How does a small protein hold on to a surface that is part oil and part charge? This site on the response regulatory domain of PhoB, the phosphate regulon transcriptional regulatory protein of Pseudomonas aeruginosa, mixes methionines and other nonpolar residues with charged side chains that are comfortable in water. The structures and binding changes described here all come from computation, and none has been confirmed by measurement.

The target sequence: TILIVDDEAPIREMIAVALEMAGYECLEAENTQQAHAVIVDRKPDLILLDWMLPGTSGIELARRLKRDELTVDIPIIMLTAKGEEDNKIQGLEVGADDYITKPFSPRELVARLKAVL

The starting design, a 75-residue minibinder: HLSKPGQKTVRRFEIILMYFLKHKKIFPGDEGEIENYRNIATNMVIDIYNFHVDNFGESPLVKQHAKDYIAKIRQ

Structure prediction before any mutation:
């Protein structure tokens, strides 16, 4: 079960299609508040987390999850925008498991997800 | 007139078109980025169609829809 956190429905839905075709069940959230509620309730096996969310940033959610003993073991892959290389340093400090730069191919996404699991 | 699996597959083509159109709007005039997204979307429609064939067999109607959506992406 994979949780997709992205506020842009076309991107979130495309990711869901790619993962479903690869045999994964998907859960969706459009903001960090929804994401946290789903994580507590469903305990997904991996989280795809968009860095640039309105309101609370994705990096902040990742930080909370990695500090909480109930969720620290859930792998997180951050989705970052092209040209935000300085974000890799912040992501390493948070403990994210991998990073994918937008735009990305669905095949690359699936491959990186499989490598982390 | 599509079967139930065919309807789901065509909805997936629509999702990919919306994905492409969204990114085209974000990067107006950036021909390199638009072409990158166009190629990603086109390949995804092909992958969705092949997935449909592998699970449900060939469907001329679904194949025609795939071609139609690819044409829209490449406009």
């Amino acid at each position: 079960t994979i949780l997709i956190v992205d506020d842009e429905a076309p991107i979130r839905e495309m990711i869901a299609v790619a993962l479903e075709m690869a045999g994964y069940e998907c859960l969706e959230a459009e903001n960090t508040q929804q994401a946290h509620a789903v994580i507590v309730d469903r305990k997904p096996d991996l989280i795809l987390l968009d860095w640039m969310l309105p309101g609370t940033s994705g990096i902040e959610l990742a930080r909370r999850l990695k500090r909480d003993e109930l969720t620290v073991d859930i792998p997180i892959i951050m989705l970052t925008a092209k040209g935000e290389e300085d974000n890799k340093i912040q992501g390493l400090e948070v403990g994210a498991d991998d990073y994918i730069t937008k735009p990305f191919s669905p095949r690359e996404l699936v491959a990186r997800l499989k490598a982390v699991l | 007139h599509l079967s139930k699996p065919g309807q789901k597959t065509v909805r997936r083509f629509e999702i990919i078109l919306m994905y492409f159109l969204k990114h085209k709007k974000i990067f107006p005039g950036d021909e390199g980025e638009i072409e990158n997204y166009r190629n990603i979307a086109t390949n995804m429609v092909i992958d969705i169609y092949n997935f449909h064939v592998d699970n449900f067999g060939e469907s001329p109607l679904v194949k025609q829809h795939a071609k139609d959506y690819i044409a829209k992406i490449r406009q």

The binder meets PhoB with its first and second helices. Each step makes one mutation in the incumbent, the best design so far, and is judged against it.

## Step 1: R12K

Q: What happens when lysine replaces Arg12 in the binder's first helix?

A: R12K is predicted to be neutral, and the incumbent stays. Either side chain lies against the target's Val17 and forms a salt bridge with its Glu20, so a positive charge on a long stalk seems sufficient.

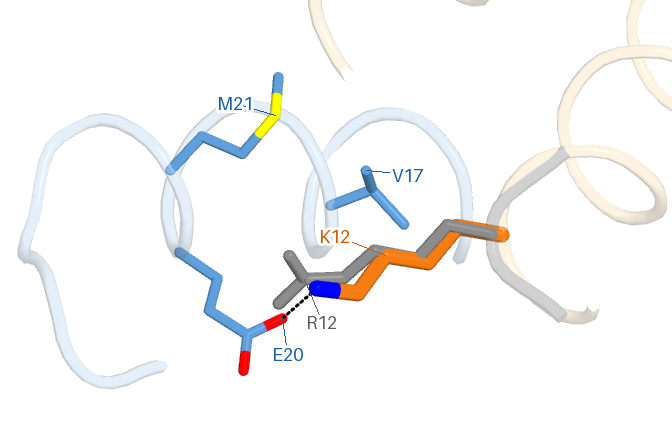
R12K, with the old side chain in gray, the new one in orange, and the target's Val17, Glu20 and Met21 in blue. Here and below, any dashes link polar atoms that lie close in one sampled model; the text counts only contacts that most of the models share.

## Step 2: I16W

Q: How does tryptophan fare in place of Ile16, one turn along the same helix?

A: I16W underperforms in silico and is dropped. Isoleucine rests against the target's Met14, whereas the tryptophan variant cannot be placed reliably on PhoB. The bulky indole may simply lack room.

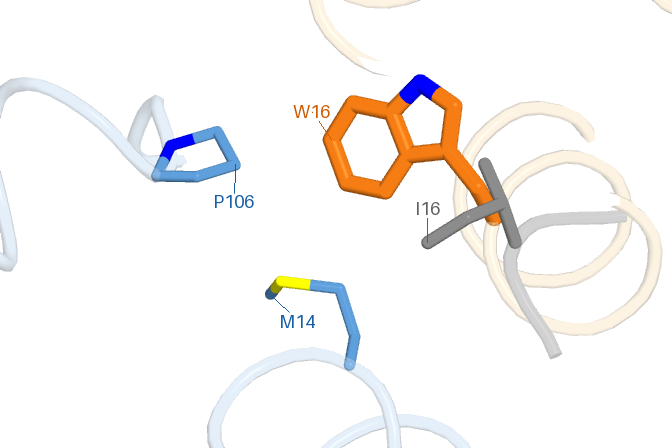
I16W, shown with the target's Met14 and Pro106.

## Step 3: Y19F

Q: What follows if Tyr19, in the binder's first helix, becomes phenylalanine?

A: Y19F is predicted to be tolerated, without displacing the incumbent. The ring touches the target's Met14 with or without its hydroxyl, which suggests that this group contributes little.

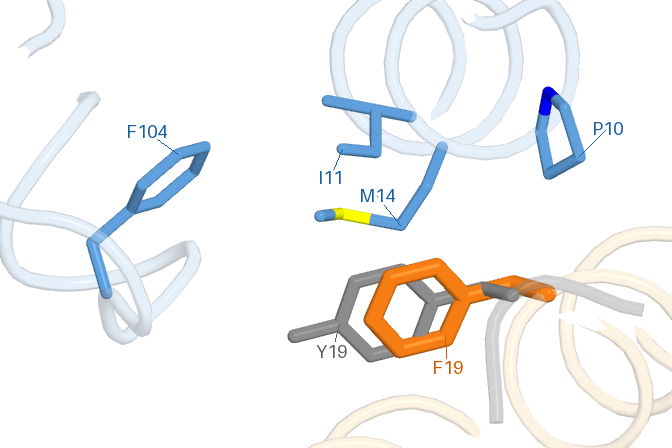
Y19F beside the target's Pro10, Ile11, Met14 and Phe104.

## Step 4: Y19W

Q: And if the same tyrosine becomes tryptophan?

A: In silico, Y19W comes out about level, so tyrosine stays. The larger ring keeps the contact with the target's Met14 and also reaches its Ile11, but that extra reach brings no clear computed gain.

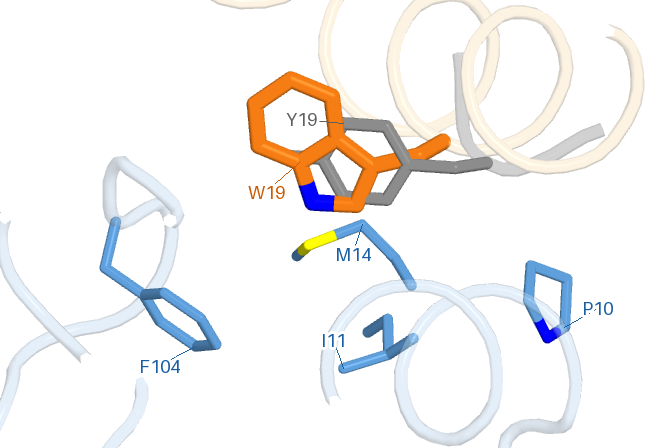
Y19W with the target's Pro10, Ile11, Met14 and Phe104.

## Step 5: M44F

Q: What does phenylalanine do in place of Met44, in the binder's second helix?

A: M44F outperforms the incumbent in silico and is carried forward. Methionine touches the target's Val17, Ala18 and Pro106; phenylalanine keeps these and adds Met14 and Met21. A broad, rigid ring probably covers this nonpolar patch more fully than a slender chain can. Elsewhere, the binder's Tyr19 gains contact with the target's Ile11, while the binder's Ile40 loses touch with Pro106.

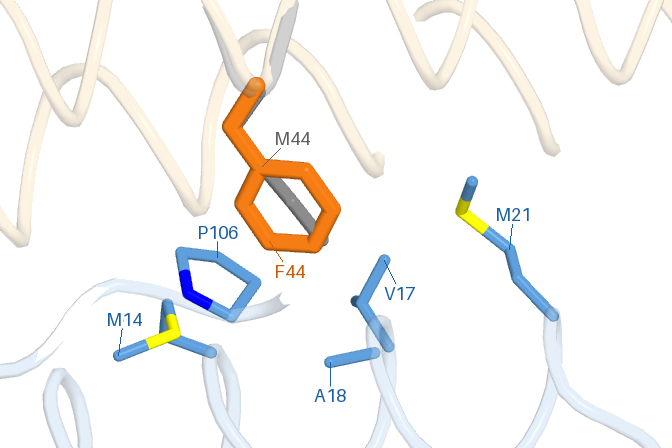
M44F among the target's Met14, Val17, Ala18, Met21 and Pro106.

## Step 6: F44V

Q: How does valine compare with the binder's new Phe44?

A: F44V is predicted to be deleterious, and phenylalanine remains. Valine reaches only the target's Pro106, giving up Met14, Val17, Ala18 and Met21. Being hydrophobic is apparently not enough when a side chain is too short to span the patch.

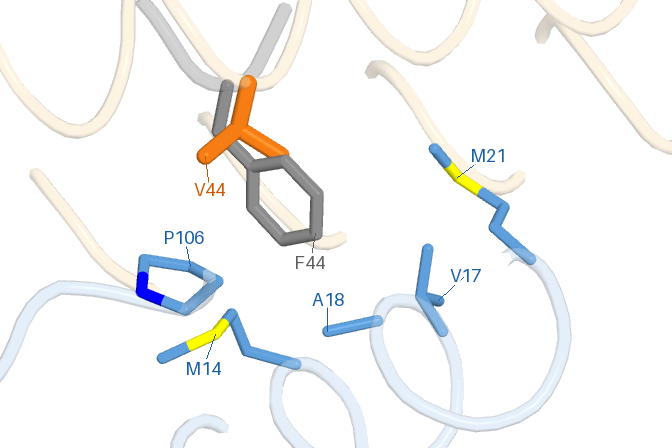
F44V, drawn with the target's Met14, Val17, Ala18, Met21 and Pro106.

## Step 7: K22H

Q: What comes of exchanging Lys22, in the binder's first helix, for histidine?

A: K22H is predicted to be beneficial, and this variant becomes the incumbent. Lysine lies against the target's Glu8 and forms a salt bridge with it. Histidine instead hydrogen-bonds to Glu8 and leans on the target's Pro10. A compact ring that combines polar and nonpolar contact may be worth more here than an ion pair on a flexible chain.

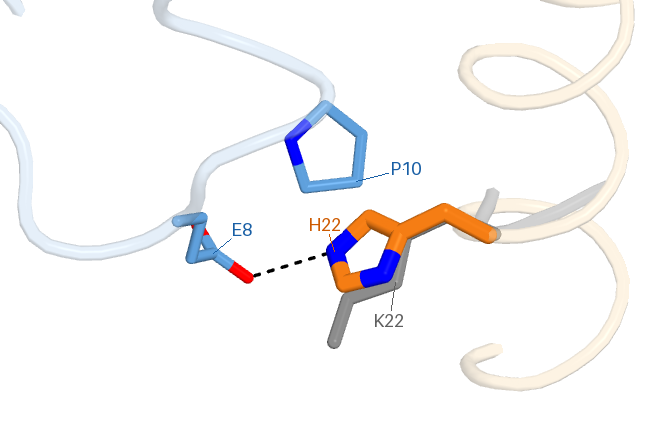
K22H next to the target's Glu8 and Pro10.

## Step 8: Y19M

Q: How does the design respond to methionine at the binder's Tyr19?

A: Y19M underperforms by a wide margin in silico and is set aside. Tyrosine now touches the target's Ile11 and Met14, and methionine keeps only Met14. Phenylalanine is tolerated in an earlier background with Met14 alone, so losing the flat aromatic shape may matter more than losing Ile11.

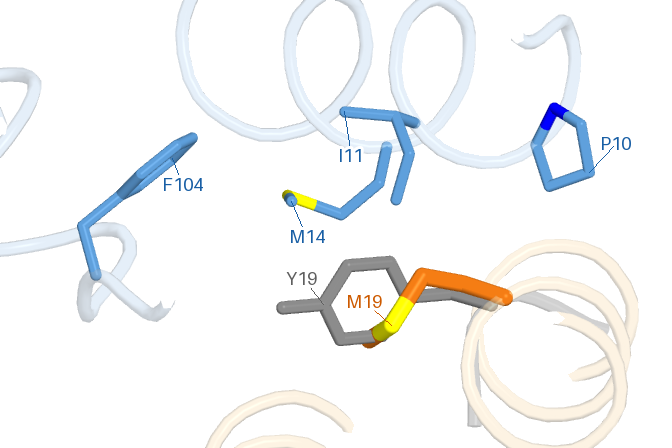
Y19M alongside the target's Pro10, Ile11, Met14 and Phe104.

## Step 9: Y37V

Q: What is the effect of valine replacing Tyr37 in the binder's second helix?

A: The prediction for Y37V is neutral, leaving the incumbent in place. Both residues meet Pro103 in a target loop. In the variant, the binder's His22 also touches the target's Ile11, and the binder's Glu33 picks up a salt bridge to the target's Lys82 and contact with Pro103. The ring may be dispensable, or these shifts may offset its loss.

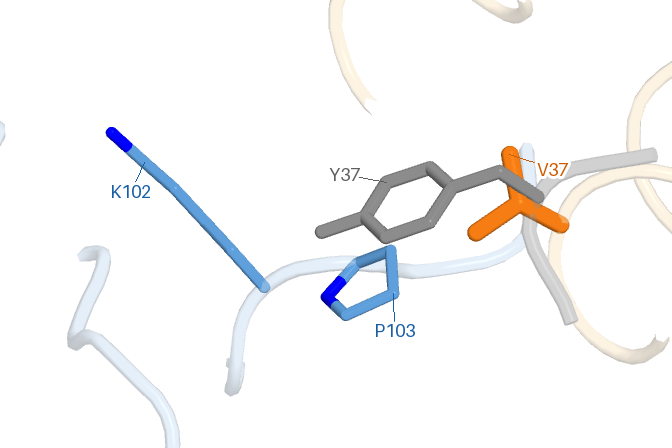
Y37V near the target's Lys102 and Pro103.

## Step 10: D47R

Q: What if Asp47, in the binder's second helix, becomes arginine?

A: D47R is predicted to be severely damaging, so aspartate is kept. Asp47 forms a salt bridge with the target's Arg107, while the variant yields no trustworthy bound arrangement. The likely cause is that attraction gives way to repulsion between bulky, positive side chains.

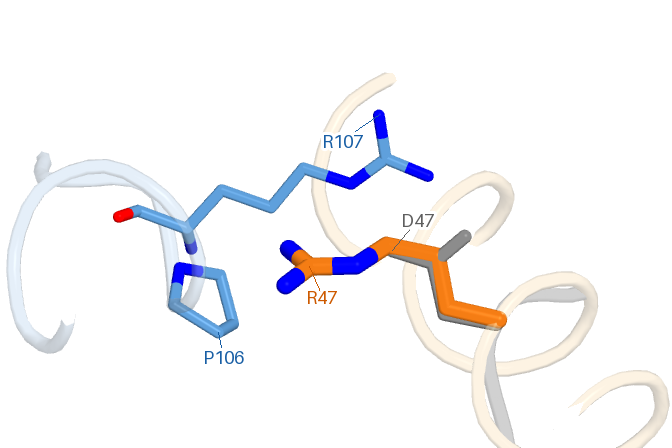
D47R laid onto the earlier design's pose, with the target's Pro106 and Arg107.

## Step 11: F44V

Q: How does valine at the binder's Phe44 fare now that His22 is present?

A: This time F44V underperforms heavily in silico, and it is again discarded. As before, the ring's contacts with the target's Met14, Val17, Ala18 and Met21 vanish, leaving Pro106. The contacts do not explain why the penalty is larger here.

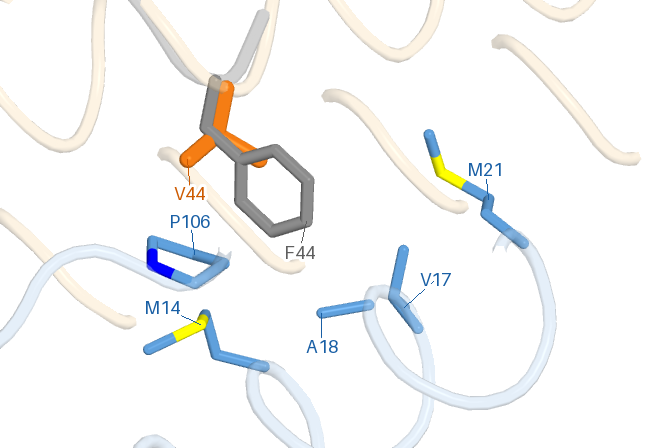
F44V with the target's Met14, Val17, Ala18, Met21 and Pro106.

## Step 12: F44R

Q: What about arginine in place of the binder's Phe44?

A: F44R is predicted to be strongly deleterious, and the incumbent holds. Phenylalanine's broad nonpolar contact gives way to a complex that cannot be modelled with confidence. Arginine has the length that valine lacks, but burying its charge among hydrophobic residues is probably costly.

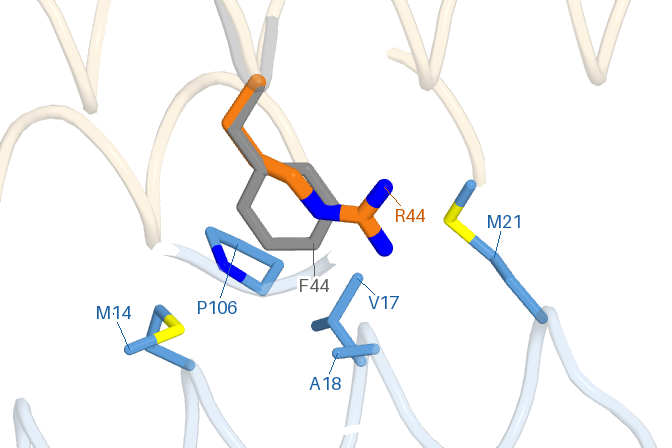
F44R overlaid on the earlier design's pose, with the target's Met14, Val17, Ala18, Met21 and Pro106.

## Step 13: I26K

Q: What changes when lysine replaces Ile26 in the binder's first helix?

A: I26K is predicted to be advantageous, and it joins M44F and K22H in the incumbent. Isoleucine only grazes the target's Glu8, whereas lysine forms a salt bridge with it. This plausibly gives the carboxylate back the positive partner it loses with K22H, while the binder's His22 keeps its hydrogen bond.

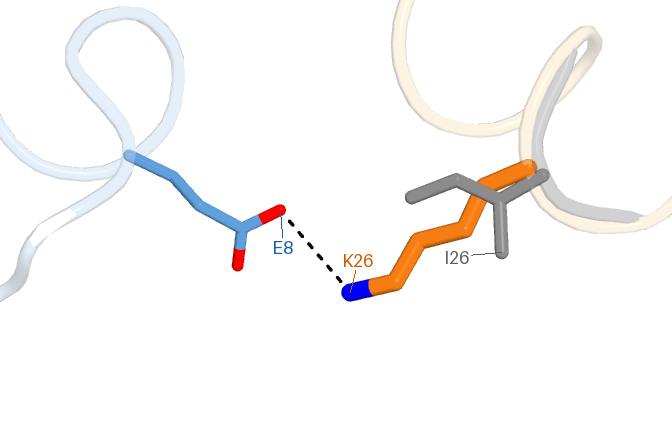
I26K beside the target's Glu8.

## Step 14: H23Q

Q: How does glutamine compare with His23, also in the binder's first helix?

A: H23Q performs about the same in silico and is not adopted. Both side chains sit against the target's Ile11, a contact that does not appear to need a ring.

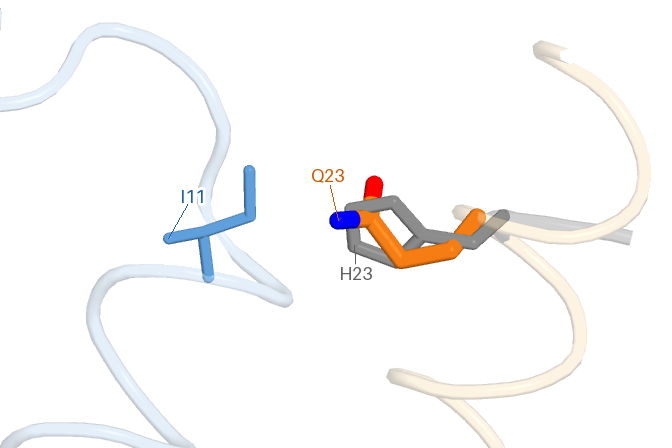
H23Q with the target's Ile11.

## Step 15: N39D

Q: What results from turning Asn39, in the binder's second helix, into aspartate?

A: N39D is predicted to be neutral, and asparagine stays. Neither residue makes lasting contact with PhoB, which probably explains why the added charge matters so little.

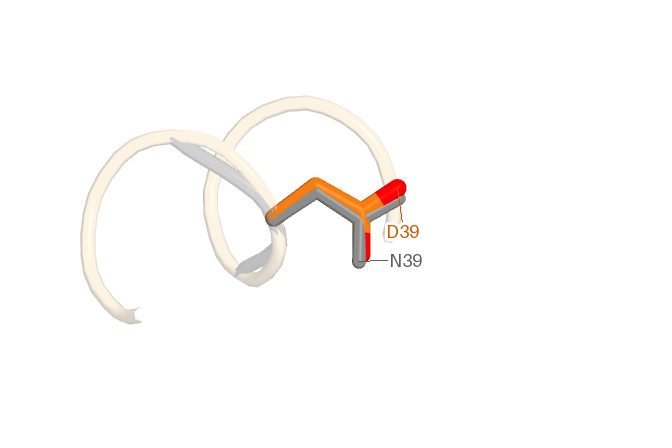
N39D, with no target residue near enough to be drawn.

## Step 16: Y19R

Q: What does arginine do in place of the binder's Tyr19?

A: In silico, Y19R underperforms sharply, so tyrosine is retained. Its ring lies against the target's Ile11 and Met14, while the arginine variant has no dependable placement. A flexible, charged chain seems poorly suited to a spot where only aromatic residues have held up.

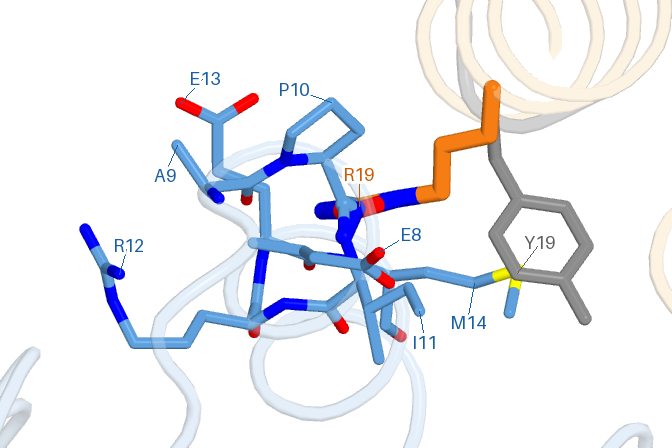
Y19R, shown with the target's Glu8 through Met14, including Pro10 and Ile11.

## What this target wants

The best design overall carries K22H, I26K and M44F. It far outperforms the starting design in silico, and its interface is predicted with confidence.

Its sequence: HLSKPGQKTVRRFEIILMYFLHHKKKFPGDEGEIENYRNIATNFVIDIYNFHVDNFGESPLVKQHAKDYIAKIRQ

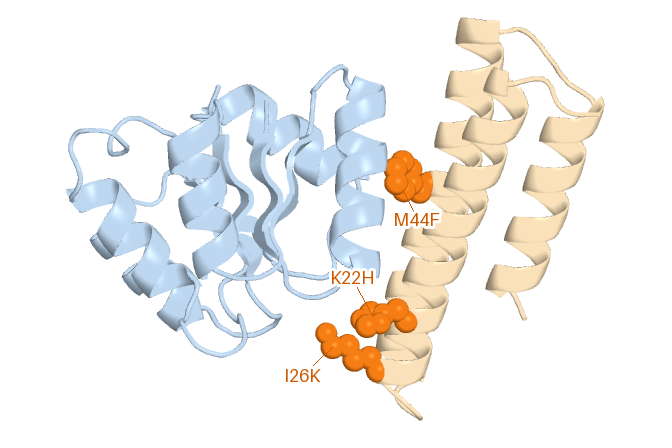
The whole final complex, with the target in pale blue, the binder in pale orange and the side chains that differ from the start as orange spheres.

At the centre, the predictions favor aromatic rings. Binder position 44 does best with phenylalanine, which spans the target's Met14, Val17, Ala18, Met21 and Pro106. Position 19 accepts tyrosine, phenylalanine or tryptophan against Met14, while position 16 prefers isoleucine to tryptophan. The binder's Ile15, Ile40, Ile48 and Phe51 extend the modelled packing, though no step varies them.

Around this core, the predictions favor polar partners for the target's charges: histidine at binder position 22 and lysine at 26 for Glu8, arginine or lysine at 12 for Glu20, and aspartate at 47 for Arg107. The binder's Glu33, also unvaried, pairs with the target's Lys82. Binder positions 23, 37 and 39 each tolerate the substitution tried.

The changes to avoid, by these predictions, are shrinking position 44 to valine, removing the ring at 19, putting arginine at either, enlarging 16 to tryptophan, and placing a positive charge opposite the target's Arg107.